The target was an HD domain-containing protein from Micromonospora.

Target sequence: MSEDQHAAAMRFVFEAGVLKRTALIGMILAAMEGADPARVTMLCVLHDTQETRTTDLPHIAKRYLTAAVTEYEAGETLEAIVARDADKLECLVQAVEYRHQGIDDVQRWIDSSRAALRTNSAHRLADAALTGRPLAWLTPPARPE

Starting binder sequence: NKAEEILIKVIDEYENNRDEISADEAFKKLVKAFFKLQGKSPFSSFFKDKELKEIFYLFLFLN

Here is the predicted structure of the unmutated complex.
């Protein structure tokens, strides 16, 4: 993908709001890295599922949750590496949003999130997120017609 | 690669139609397209089970 396509992908991420943004970033990174996007999405979603939501799940579903947590925490498959990078890149996106809102001391948060990234694709997307002009990407679509 | 082609197409469609397509709609389209690109993985059989698929979509869209 080109630098312009990286910028478009991150604009999409910024405009998606808070609903499962880590999974969106994970799908983008998976496509860029040649990982399985469905598997990365599963890891992004299932590794952090709250225990109160899992109590009544069928036994087979709990086995898949356990497998997802195990793979994600081991951090050895490309899909697990991408899923963890998606989590860190979402933290960076959130820090950029806070900086736009006038919160001053987010640079350490940006720097630590960026330093944690393991894939080249995640670094390229972080660059796109940080070099975009202030928040034209966060201007909501305002006009319905 | 097919995943990258799908990604670029979805992003381009969203960028060119932002007044008509919400980011959430584009996200749902991307999820559906990528889950049709099944590879061999421990999770591919997860989506052959109707109840497990519905549970996953609940987790994805409720959180």
């Amino acid at each position: 993908m080109s630098e312009d396509q990286h910028a478009a992908a991150m604009r999409f991420v910024f405009e998606a709001g808070v609903l499962k943004r880590t999974a969106l970033i994970g799908m983008i990174l998976a496509a860029m890295e040649g990982a399985d996007p469905a598997r990365v999405t599963m890891l992004c979603v299932l590794h952090d599922t709250q225990e109160t939501r899992t109590t009544d799940l069928p036994h087979i579903a709990k086995r898949y949750l356990t497998a997802a947590v195990t793979e994600y925490e081991a951090g050895e498959t490309l899909e697990a590496i991408v899923a963890r990078d998606a989590d860190k890149l979402e933290c960076l996106v959130q820090a950029v949003e806070y900086r736009h809102q006038g919160i001053d001391d987010v640079q350490r948060w940006i720097d630590s999130s960026r330093a944690a990234l393991r894939t080249n694709s995640a670094h390229r997307l972080a660059d796109a997120a940080l070099t975009g002009r202030p928040l034209a990407w966060l201007t909501p679509p305002a006009r319905p017609e | 690669n097919k995943a990258e082609e799908i990604l670029i197409k979805v992003i381009d469609e969203y960028e060119n139609n932002r007044d008509e397509i919400s980011a959430d709609e584009a996200f749902k389209k991307l999820v559906k397209a990528f889950f049709k690109l099944q590879g061999k993985s421990p999770f591919s059989s997860f989506f052959k089970d109707k109840e497990l698929k519905e549970i996953f979509y609940l987790f994805l869209f409720l959180n």

All structures and effects on binding described here were predicted by computer, and none was measured.

The first variant carried F34Y, in the binder's second helix, where F34 rested against target M27 and P37. The calculation favored the mutation. Y34 kept the same partners, and its hydroxyl formed no evident hydrogen bond to the target, so the contacts left the gain unexplained. This variant became the incumbent.

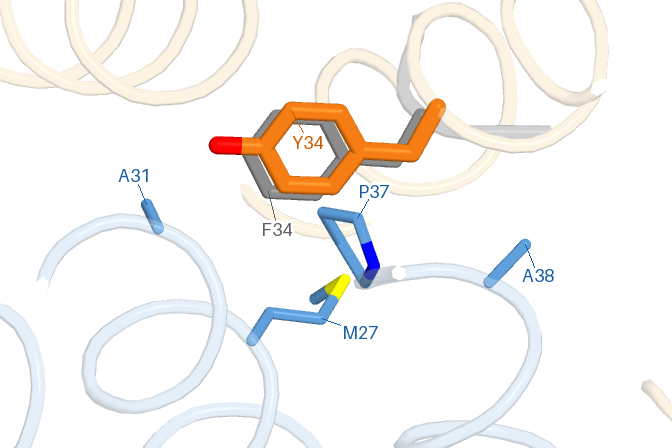
F34Y beside target M27, A31, P37 and A38, with the old side chain in gray, the new one in orange and target residues in blue. Here and below, any dashes link polar atoms that lie close in one sampled model; the discussion ignores those that don't recur across predictions.

Y14H changed a first-helix tyrosine that lay against target F12 and E15 and hydrogen-bonded to the latter. It was predicted to be harmless but no help, and the incumbent stayed. H14 preserved the hydrogen bond while giving up the packing, which suggested that the larger ring's surface contact contributed little.

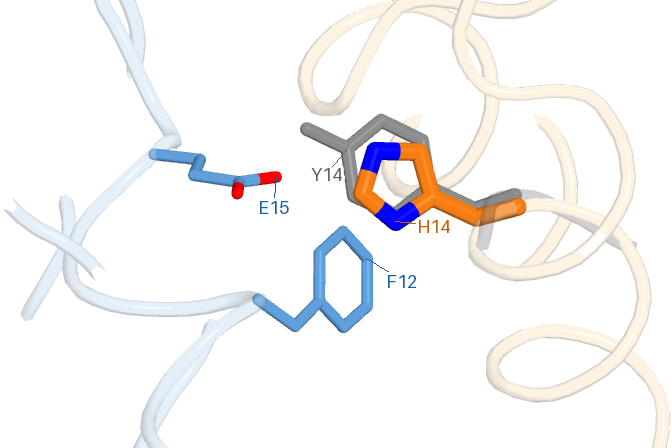
Y14H with target F12 and E15.

F43Y altered the third helix, where F43 sat among target R39, M42, L43, Y64 and A68. This variant was superior by the score. Y43 lost contact with target Y64 but kept the others, reached A67, and formed hydrogen bonds to the A67 backbone and to E71. Tyrosine probably suited the site because its ring covered the nonpolar surface while its hydroxyl found polar partners at the edge. The new incumbent carried F34Y/F43Y.

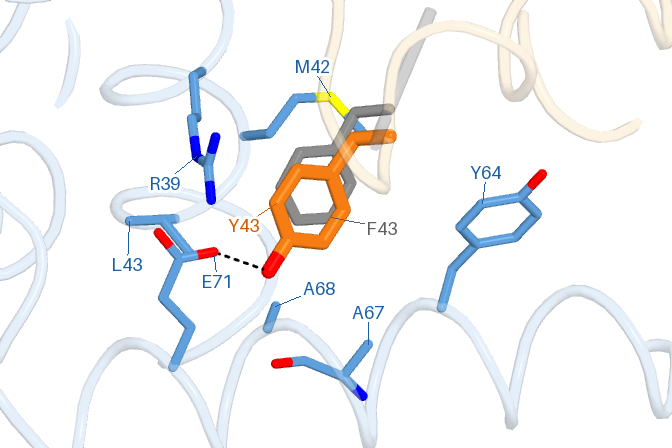
F43Y among target R39, M42, L43, Y64, A67, A68 and E71.

In the fourth helix, F59L replaced a ring that touched target T49 and L57. The calculation showed no clear preference, and F59 was retained. Leucine reached only T49 of that pair, so neither an aromatic ring nor its contact with L57 appeared essential.

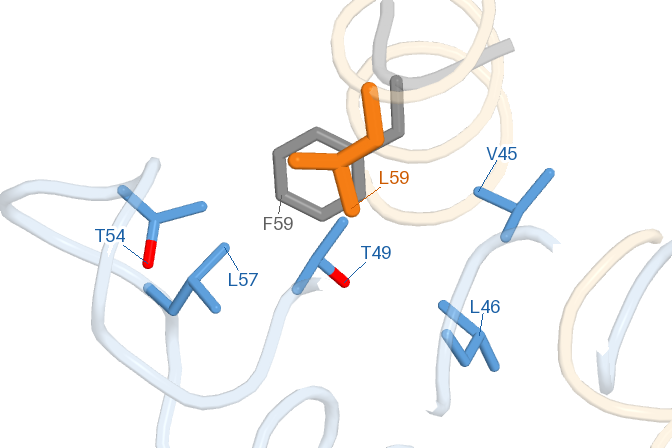
F59L near target V45, L46, T49, T54 and L57.

F56L made the same substitution one turn earlier, where the binder's F56 leaned on target M42 and V45. Expected affinity was about unchanged, leaving the incumbent in place. L56 traded target M42 for L46, while binder L60 settled against target T41 and V45. A smaller hydrophobic residue seemed adequate, perhaps because its neighbor shared the work.

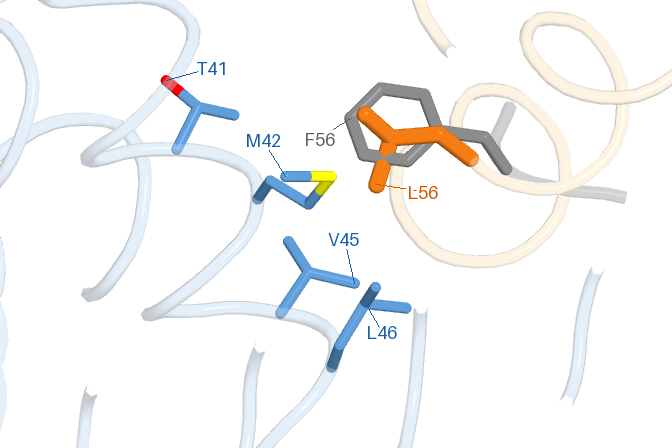
F56L with target T41, M42, V45 and L46.

The next variant combined R18E/L60E. Binder R18, in a loop, formed a salt bridge with target E15 but also lay against the like-charged target R11; binder L60 only grazed target K20, A23, T41 and V45. The pair was strongly disfavored by the calculation and was dropped. E18 lost the salt bridge and put a negative charge beside target E15, while E60 found no stable partner. Repulsion at 18 or a carboxylate near mostly nonpolar surface at 60 could have been responsible, but the two were not tested separately.

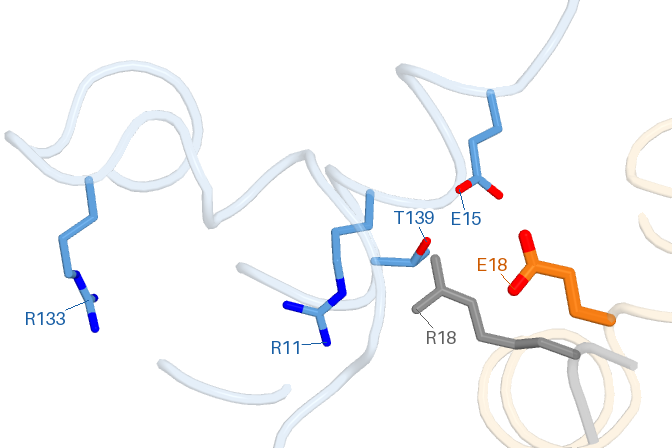
R18E with target R11, E15, R133 and T139.

F35I shortened a second-helix side chain that contacted target A38, T41 and M42. By the score it was about level with the incumbent, which stood. I35 merely brushed target A38, but binder F47, F56 and L60 picked up contacts with target A38, T41 and V45, respectively. These may have compensated for the missing ring.

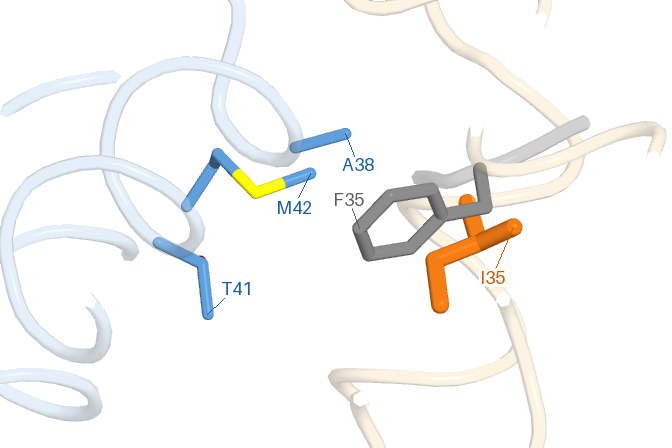
F35I beside target A38, T41 and M42.

F35V/F59E removed two rings together, one from target A38, T41 and M42 and the other from target T49 and L57. The combination was predicted to be harmful and was not kept. V35 scarcely reached target A38, while E59 lay against target V45 and R53 and formed a salt bridge with the arginine. Each position had tolerated a larger aliphatic residue on its own, so the combined loss of hydrophobic surface may have outweighed the new ion pair. Neither mutation could be blamed individually.

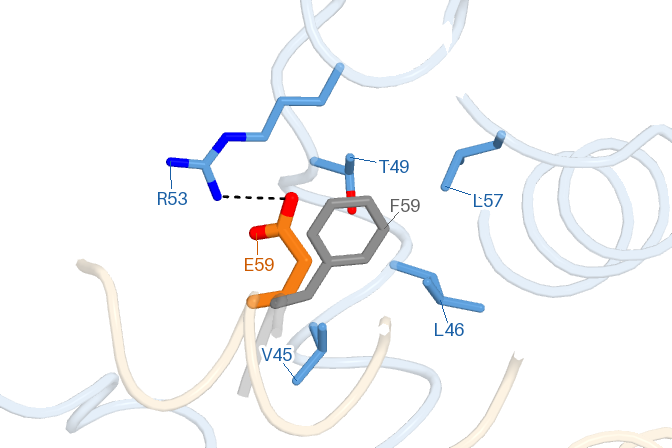
F59E near target V45, L46, T49, R53 and L57.

Y43M replaced the binder tyrosine that covered target R39, M42, L43, A67 and A68 and hydrogen-bonded to A67 and E71. It was expected to reduce affinity sharply, and Y43 stayed. Methionine touched only target M42 and Y64 and made neither hydrogen bond. A slender, flexible chain apparently could not stand in for the broad ring and its hydroxyl.

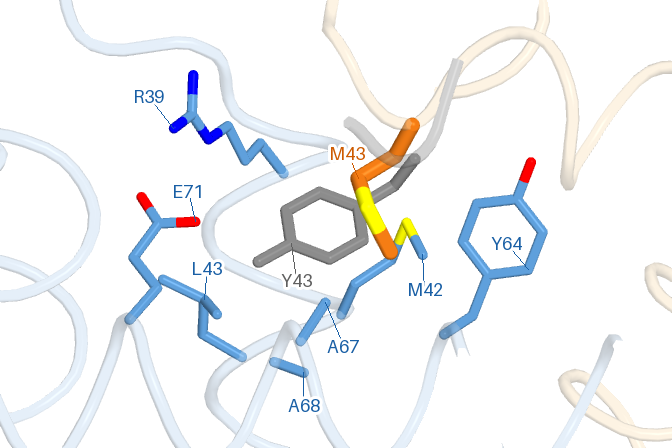
Y43M among target R39, M42, L43, Y64, A67, A68 and E71.

Y43L put a branched side chain in place of the same tyrosine, with its contacts from target R39 across to E71. The variant was far inferior by the score and was set aside. Leucine retained target R39 and M42 but fell short of the A67, A68 and E71 side of the site. As with methionine, hydrophobicity seemed insufficient without tyrosine's reach and polar tip.

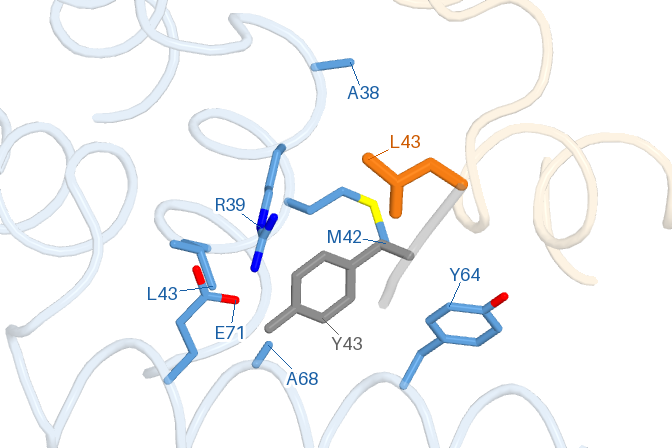
Y43L among target A38, R39, M42, L43, Y64, A68 and E71.

F47I changed a third-helix residue whose only steady partner was target M42. The calculation disfavored it, so the incumbent held. I47 still touched M42, and the contacts offered no clear explanation. Possibly the β-branched side chain fitted the helix or the binder's own core less well.

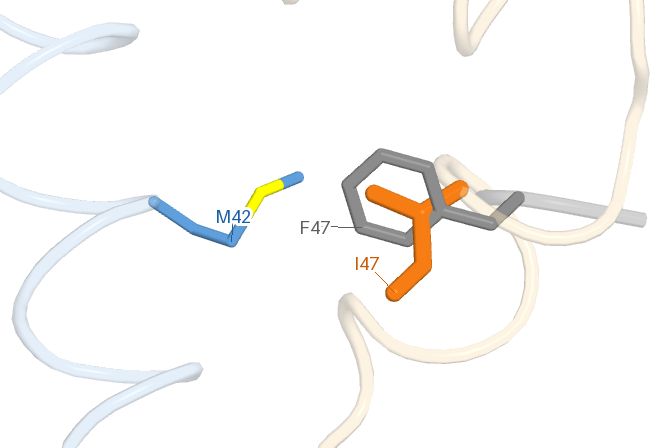
F47I next to target M42.

Y43W/F46R altered two third-helix aromatics: the tyrosine bonded to target A67 and E71, and a phenylalanine lying on target M42 and Y64. The prediction was that this pair would be very harmful, and it was discarded. W43 contacted target M42, L43, Y64 and A68 but lacked the tyrosine's hydrogen bonds, and R46 had no lasting contact with the target. Either the missing hydroxyl or the swap of a ring for a charge could have been costly, so tryptophan alone could not be judged.

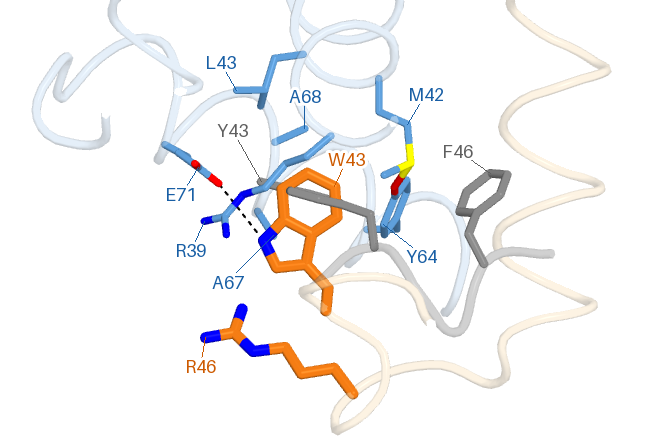
Y43W/F46R with target R39, M42, L43, Y64, A67, A68 and E71.

Y43P/F61I paired a change at that hydrogen-bonding tyrosine with one in the fourth helix, where F61 touched target K20. The variant fell far below the incumbent by the score and went no further. The binder shifted on the target, and neither new residue held a steady contact. Proline removed both ring and hydroxyl and may have distorted the third helix, though the share due to F61I remained unknown.

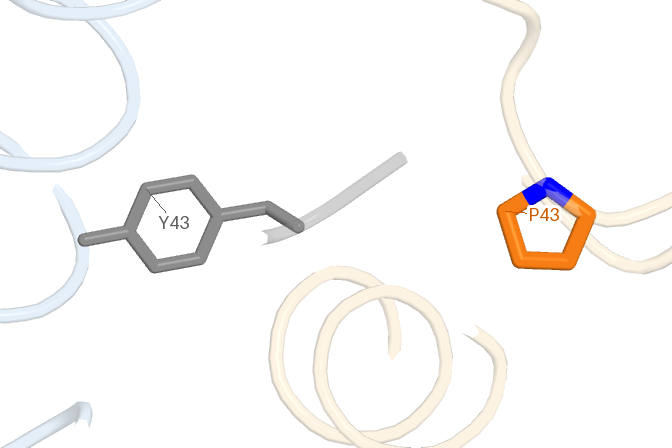
Y43P, with the earlier binder overlaid on the variant's pose and no target residue near enough to draw.

E15D/F27R changed the first and second helices. Binder E15 had contacted target A8 and R11, forming a salt bridge with R11, and binder F27 had rested on target K20, A23, L24 and M27. The pair was expected to enhance affinity. D15 kept the salt bridge with less packing. R27 lay along target F12, E15, L19 and L24 and hydrogen-bonded to the backbone of F12 and E15, while binder D24 gained contact with target G17 and a hydrogen bond to the V18 backbone. Arginine can offer a long aliphatic stem to nonpolar residues and its tip to backbone carbonyls, which plausibly suited this junction of helix and loop. The mutations were not separated, however, and both passed into the new incumbent.

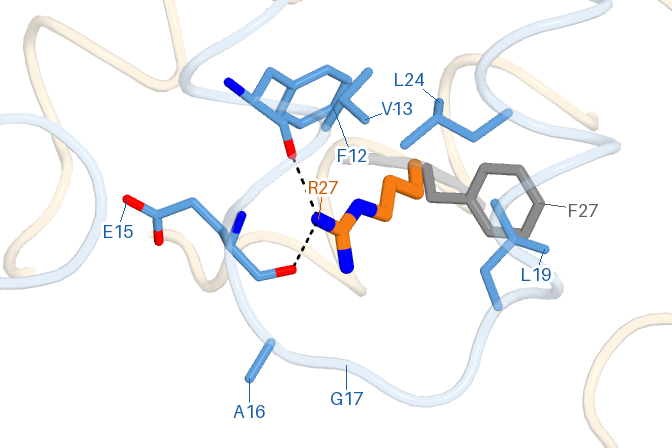
F27R among target F12, V13, E15, A16, G17, L19 and L24.

A23F enlarged a second-helix alanine that sat against target E15. The calculation disfavored it heavily, and alanine was kept. The variant could not be placed on the target with confidence, so its contacts could not be read. One possibility was that a phenyl ring had no room where a methyl group already met the target.

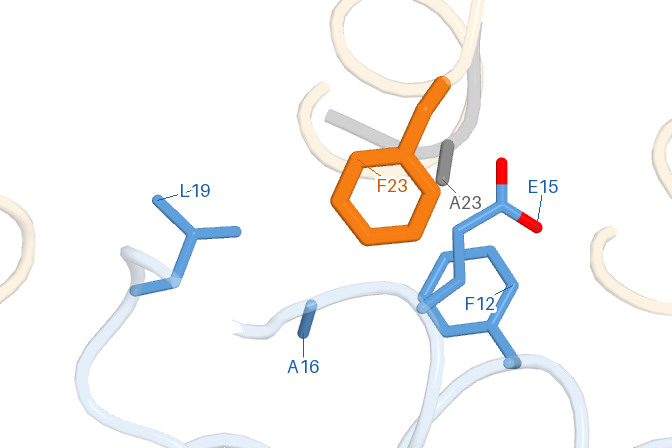
A23F near target F12, E15, A16 and L19.

L7I swapped in an isomer at a first-helix position nestled among target M1, I28 and A31. A large drop in affinity was predicted, and the incumbent remained. Again no reliable binding arrangement emerged, leaving the cause uncertain. Isoleucine branches closer to the backbone than leucine and may have fitted this site or the helix poorly.

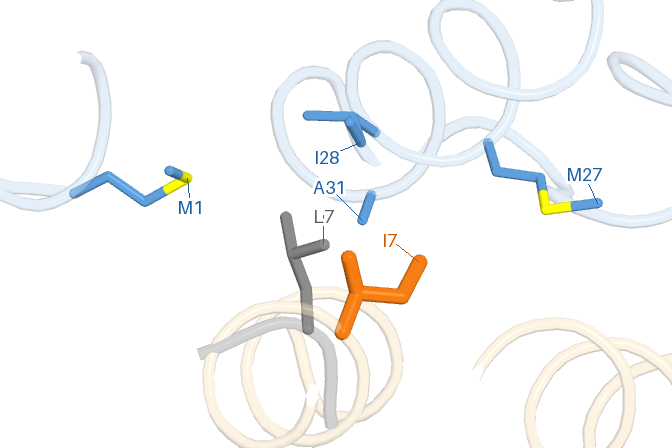
L7I with target M1, M27, I28 and A31.

The best design overall carried E15D/F27R/F34Y/F43Y. It was far superior to the starting binder by the score, and its interface was predicted with confidence.

Final binder sequence: NKAEEILIKVIDEYDNNRDEISADEARKKLVKAYFKLQGKSPYSSFFKDKELKEIFYLFLFLN

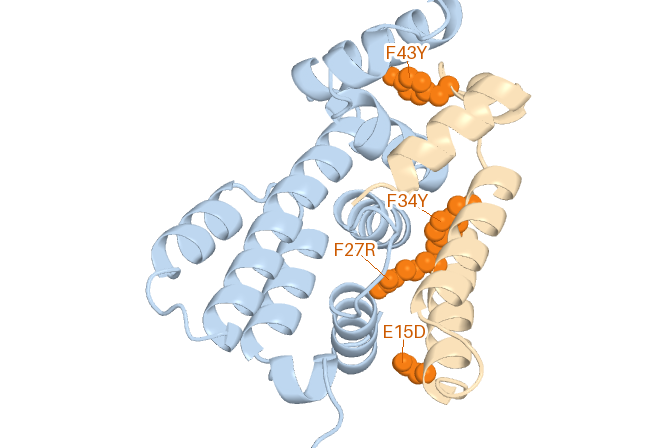
The final complex, with the target in pale blue, the binder in pale orange and the side chains that differ from the start as orange spheres.

The predictions favored a broad hydrophobic interface with well-placed polar anchors. The clearest preference was for tyrosine at binder position 43, with its ring against target R39, M42 and L43 and its hydroxyl toward A67 and E71. Tyrosine also outdid phenylalanine at 34. Arginine at 27, bonded to the target backbone at F12 and E15, was favored together with aspartate at 15, facing target R11. Leucine was preferred at 7, a small alanine at 23 and phenylalanine at 47. The best design also kept binder R18 paired with target E15 and binder F46 on target M42, L46 and Y64, although neither was varied alone.

The calculation was more permissive at binder position 14, which accepted histidine, and at 35, 56 and 59, which individually accepted isoleucine, leucine and leucine, respectively. It argued against aliphatic residues at 43, bulk at 23 and isoleucine at 7 or 47. Every pair that put a charge at 46, 59 or 60 was also disfavored, even when a new salt bridge formed, so the predictions supported keeping those positions hydrophobic.